Scientist: Which surface does this minibinder cover on its target, an H15 domain-containing protein from Chalcidoidea?

Target: MSVRSSSTPRASSGHCSLTAKLVRDAVKELEKRRQRVPLSLLLTHFQQRLPVQRNVELLKHEILEQATKAVKLGYLRQFADGSYCLSTLRWQATVEEFGWD

Starting binder: SERERVKRVFVENFRKVARNADRVTPSMMRRLENEYAEVVKENGFSLAELRQLHRKELGVELPEGLSPKQIMRAVYEALKAQQ

Folding the sequences together gives this model.
């Protein structure tokens, strides 16, 4: 698609938007094999499992944006090298996700 | 310390979950059980330490021999019964 900046958000034709929860779940899965999950591993993970944005640089930006949200929400911890793992305080984040207050 | 923060998170959020028991679905409970057990393992809490925490902070007595997931569920059920 030649339009670089869309002023009209559209449900894409067949690709899904990533969320902080999807990134959290990806880190949880990948952490089984690695203690710290770099962005490159998240990229490959989503490309193989979901109909995501095909432009690699846009996908990287989307992953980074959602991973940053996941850190702010308390699901993930980010290390100095930019890699991620699950936060030990995530029980609070999960309860807050339920939205009762 | 991080360990003490996790204990406070457990206590505060057990109260919140029990207060909202009518809105807790089976899938929510399964998530909470799994995450409780994972966090317990990550922080190296002993089962005796968890039983002491829940007794002192929540007034919940638990039988011996429960797994972390069973502890999570039993504390929740006990708090529900107190309301």

Colleague: Mainly a helix near the target's C-terminus and its flanking loops, presenting Trp91, Val95, Phe98 and Trp100, with Lys28 and Arg90 to one side. All structures and binding outcomes here are computational predictions, not measurements.

Scientist: The binder's Glu38, in helix 2, forms salt bridges with the target's Lys28 and Arg90. What does arginine in its place do?

Colleague: Predicted binding is sharply reduced, and no reliable complex emerges. A positive charge facing positive partners probably turns attraction into repulsion.

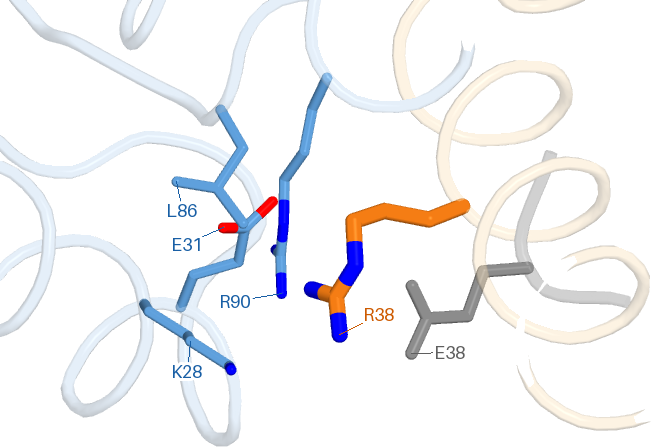
Arginine replacing Glu38 near target Lys28 and Arg90, with the old side chain gray, the new one orange and target residues blue. The close-ups each come from a single predicted structure, whose polar contacts are dashed; a bond that most other predictions lack is treated as absent in the text.

Scientist: And isoleucine in place of Val60, a binder loop residue with no consistent target contact?

Colleague: That mutant underperforms badly in silico, and its placement becomes uncertain. Interface contacts don't explain why.

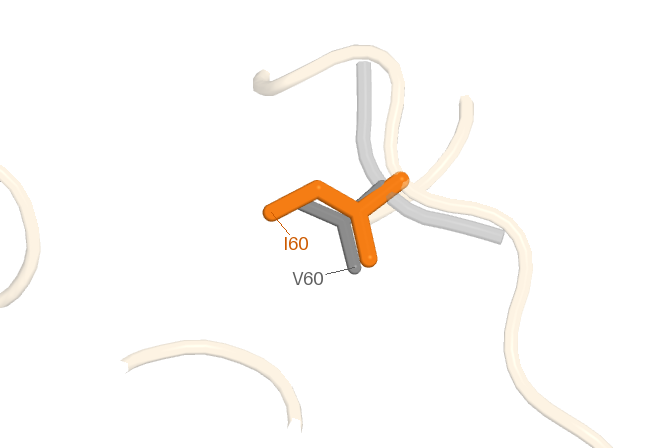
Isoleucine replacing Val60, overlaid on the earlier pose, with no target residue nearby.

Scientist: In helix 1, Lys16 rests against the target's Val95 and pairs with Asp101. What about glutamate there?

Colleague: It is computed to be strongly unfavorable, with no dependable pose. Losing the salt bridge might contribute, but one substitution cannot establish that.

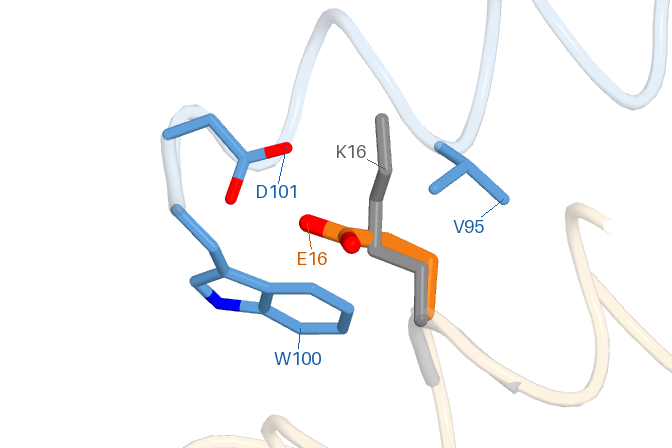
Glutamate replacing Lys16, overlaid on the earlier pose near target Val95 and Asp101.

Scientist: Glu35, in helix 2, lies against the target's Thr94 and hydrogen-bonds to it. Suppose we put aspartate in place of Glu35?

Colleague: The modelled interaction gets much weaker, and the docking is uncertain. Aspartate keeps the charge but may be too short to reach Thr94.

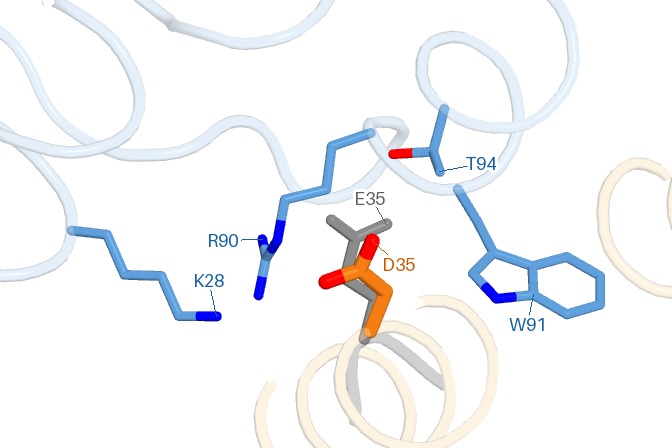
Aspartate replacing Glu35, overlaid on the earlier pose near target Thr94.

Scientist: How about glutamine in place of Glu42, which makes a salt bridge from helix 2 to the target's Arg90?

Colleague: That is expected to reduce affinity. Gln42 hydrogen-bonds to Arg90 and the target's Leu86 backbone, and both it and the binder's Asn43 lean on Thr88. These neutral contacts apparently cannot replace the charge pair.

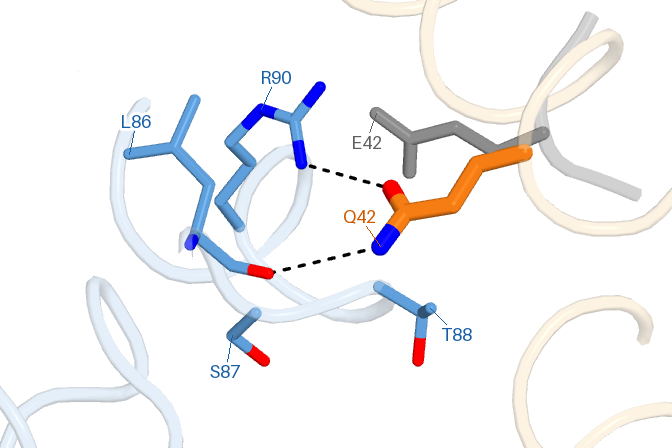
Glutamine replacing Glu42 near target Leu86, Thr88 and Arg90.

Scientist: Returning to Glu35 and its bond to the target's Thr94, what does phenylalanine do?

Colleague: Predicted binding falls steeply, without a credible pose. The ring cannot make that hydrogen bond. Taken with aspartate, this suggests the position needs both reach and polarity.

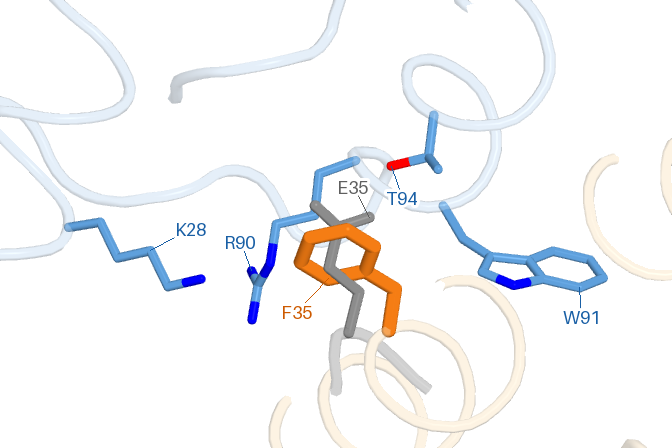
Phenylalanine replacing Glu35 near target Trp91 and Thr94.

Scientist: The binder's Val24 sits in a loop against the target's Trp100. And with phenylalanine in place of Val24?

Colleague: The mutation is computed to be very unfavorable. Phe24 still meets Trp100, and the binder's Leu32 gains contact with Thr94, but its Val17 loses Val95. The larger ring may unsettle neighboring packing.

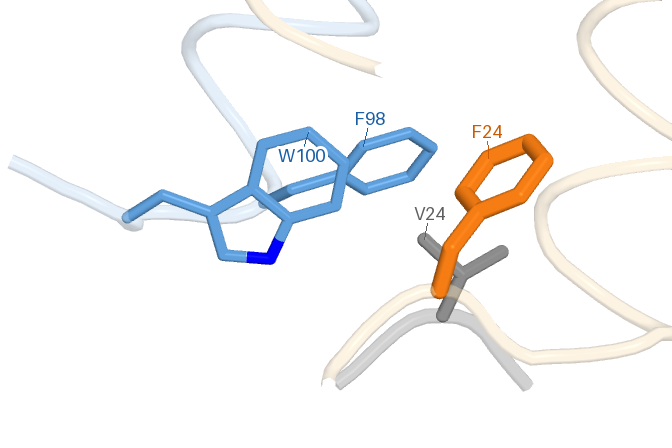
Phenylalanine replacing Val24 near target Phe98 and Trp100.

Scientist: Leu32, in helix 2, nestles against the target's Trp91 and Phe98, with a backbone hydrogen bond to Trp91. What about glutamine there?

Colleague: The modelled interaction weakens greatly, leaving no trustworthy arrangement. A polar amide probably suits those aromatic rings poorly.

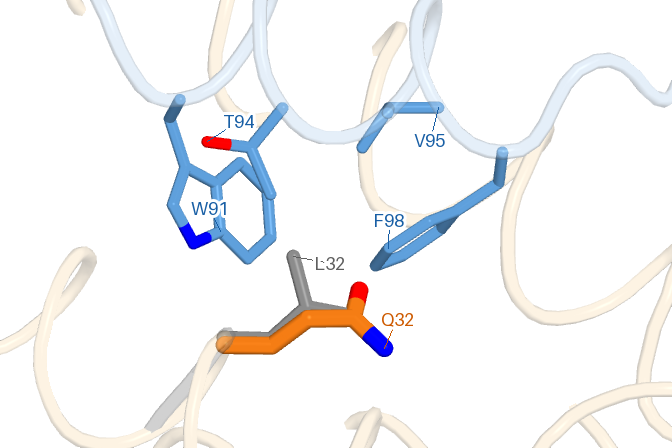
Glutamine replacing Leu32, overlaid on the earlier pose near target Trp91 and Phe98.

Scientist: The binder's neighboring Arg31 pairs with the target's Glu97 but also lies near its positively charged Arg24. What happens with glutamine in place of Arg31?

Colleague: A large loss of affinity is expected. Gln31 simply rests against Thr94. The salt bridge seems to be worth more than relief from the nearby like charge.

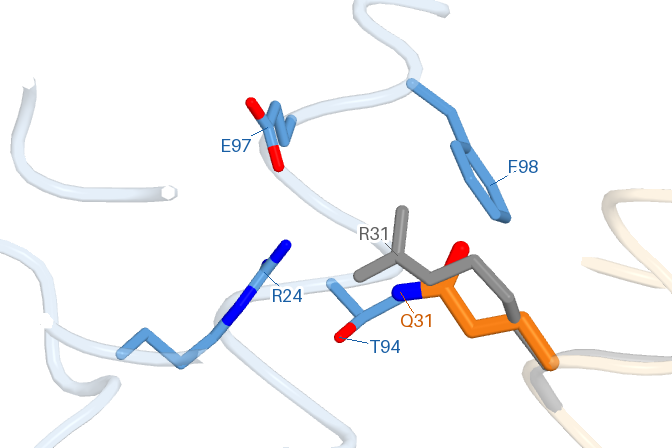
Glutamine replacing Arg31 near target Arg24, Thr94 and Glu97.

Scientist: In helix 1, Asn13 contacts the target's Trp91 and Val95. How does phenylalanine fare there?

Colleague: It underperforms by a wide margin in silico, with no settled pose. Despite the hydrophobic neighbors, there may be too little room for a ring.

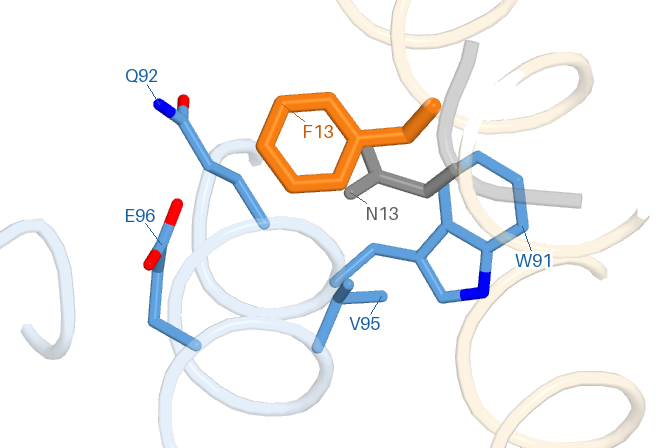
Phenylalanine replacing Asn13 near target Trp91 and Val95.

Scientist: And leucine in place of Phe10, which presses against the target's Trp91 from the same helix?

Colleague: Predicted binding is greatly reduced, and the complex is poorly defined. Leucine remains hydrophobic but presumably lacks the broad aromatic surface that fits Trp91.

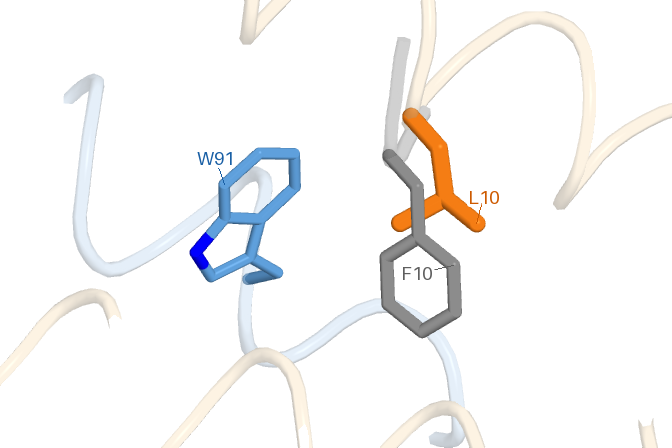
Leucine replacing Phe10 near target Trp91.

Scientist: Asn43, in helix 2, only grazes the target's Thr88. What about serine in place of Asn43?

Colleague: Predicted binding is improved, and this mutant becomes the current lead. Ser43 also just brushes Thr88, but the binder's Val39 now settles against that threonine, and its Glu2 pairs with the target's Arg77. A smaller side chain may let neighbors sit closer.

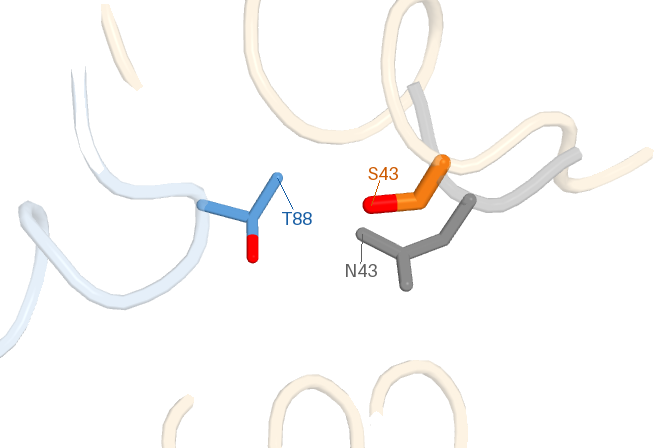
Serine replacing Asn43 near target Thr88.

Scientist: Keeping Ser43, suppose we put glutamate in place of Phe14, a helix 1 residue against the target's Trp91?

Colleague: It falls far behind the current lead in silico. Glu14 still touches Trp91, and the binder's Asn13 and Met28 gain contacts with Gln92 and Trp100, respectively, but its Glu2 loses Arg77 and Thr88. A charge is probably costly in this hydrophobic cluster.

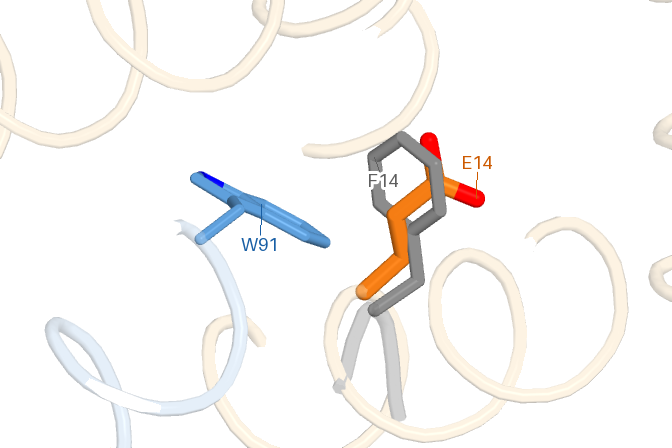
Glutamate replacing Phe14 near target Trp91.

Scientist: In the current lead, Lys16 touches the target's Val95 and now pairs with Glu96. What does aspartate in place of Lys16 do?

Colleague: It is expected to enhance affinity, so the current lead now carries Asp16 and Ser43. Asp16 only skims Val95 and Trp100, while the binder's Asn13 gains Gln92 and its Glu2 loses Arg77. Lysine's salt bridge therefore looks dispensable, and charge alone cannot explain the glutamate result. Shorter length may matter, but glutamate was assessed without Ser43, so the reason remains unclear.

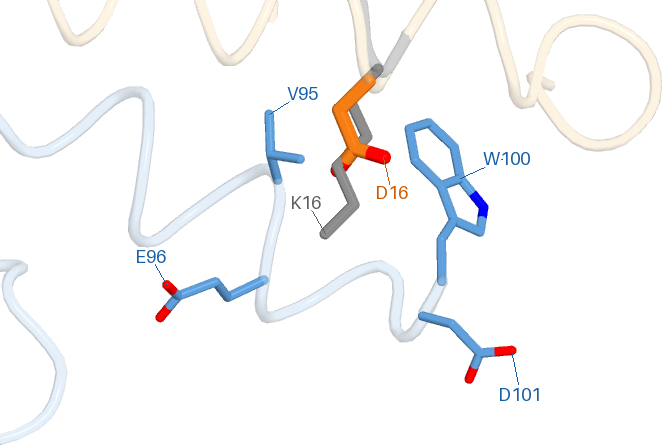
Aspartate replacing Lys16 near target Val95, Glu96, Trp100 and Asp101.

Scientist: The binder's Met28, in helix 2, lies against the target's Phe98. How about tryptophan there?

Colleague: The modelled interaction becomes far weaker than the current lead's, and no convincing pose remains. A bulky, rigid ring may not fit where flexible methionine does.

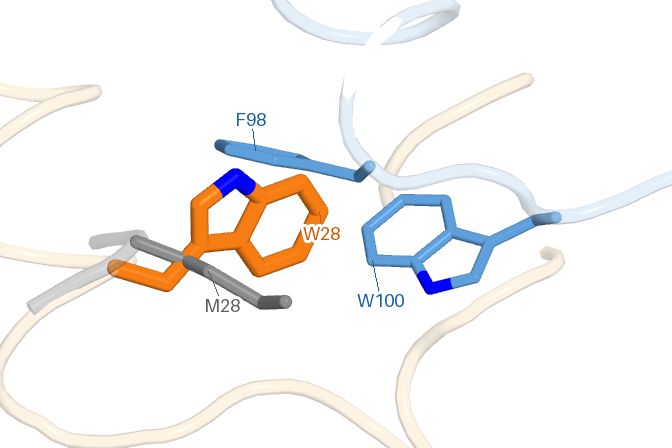
Tryptophan replacing Met28, overlaid on the earlier pose near target Phe98 and Trp100.

Scientist: And tryptophan in place of Glu38, the partner of the target's Lys28 and Arg90?

Colleague: That is computed to be highly unfavorable, with the binder's position unresolved. Like arginine, tryptophan removes the negative charge and adds bulk, so this site probably prefers an acid.

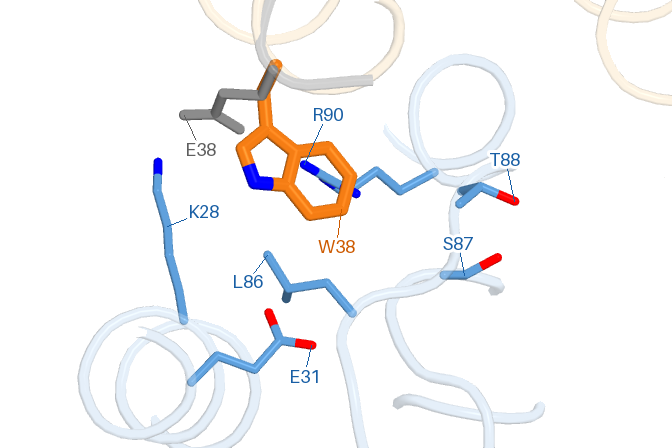
Tryptophan replacing Glu38, overlaid on the earlier pose near target Lys28 and Arg90.

Scientist: Which design comes out best overall?

Colleague: The one with serine in place of Asn43 and aspartate in place of Lys16. It far outperforms the starting binder in silico, and its interface is predicted with confidence.

Final binder: SERERVKRVFVENFRDVARNADRVTPSMMRRLENEYAEVVKESGFSLAELRQLHRKELGVELPEGLSPKQIMRAVYEALKAQQ

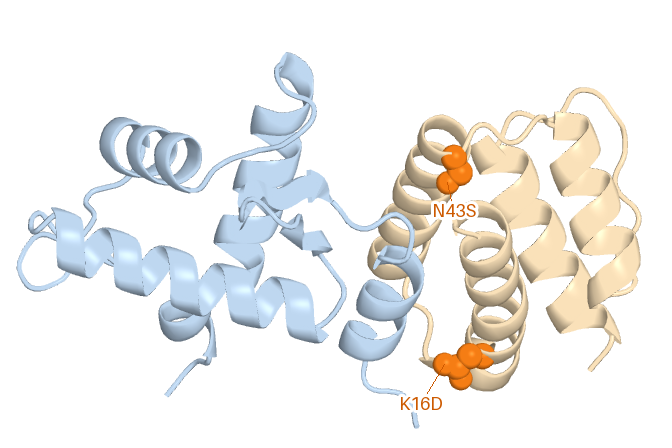
The final complex, with the target pale blue, the binder pale orange and the changed side chains as orange spheres.

Scientist: So what does this target want from a binder?

Colleague: The predictions favor a closely fitted hydrophobic center. The binder's Phe10, Phe14 and Leu32 surround the target's Trp91, with a compact Asn13 alongside. Its Met28 meets Phe98, and its Val24 meets Trp100. Around that center, they favor complementary polar side chains: glutamates at binder positions 38 and 42 facing the Lys28 and Arg90 patch, arginine at 31 for Glu97, and glutamate at 35 to reach Thr94.

At the margins, they favor serine at 43 and, alongside it, aspartate at 16, though neither makes much contact itself. They argue against adding bulk at 13, 24 or 28, swapping leucine for Phe10, putting polar groups at 14 or 32, and removing the charges at 31, 38 or 42. Even conservative mutations, at Glu35 or the distant Val60, can carry a large predicted cost.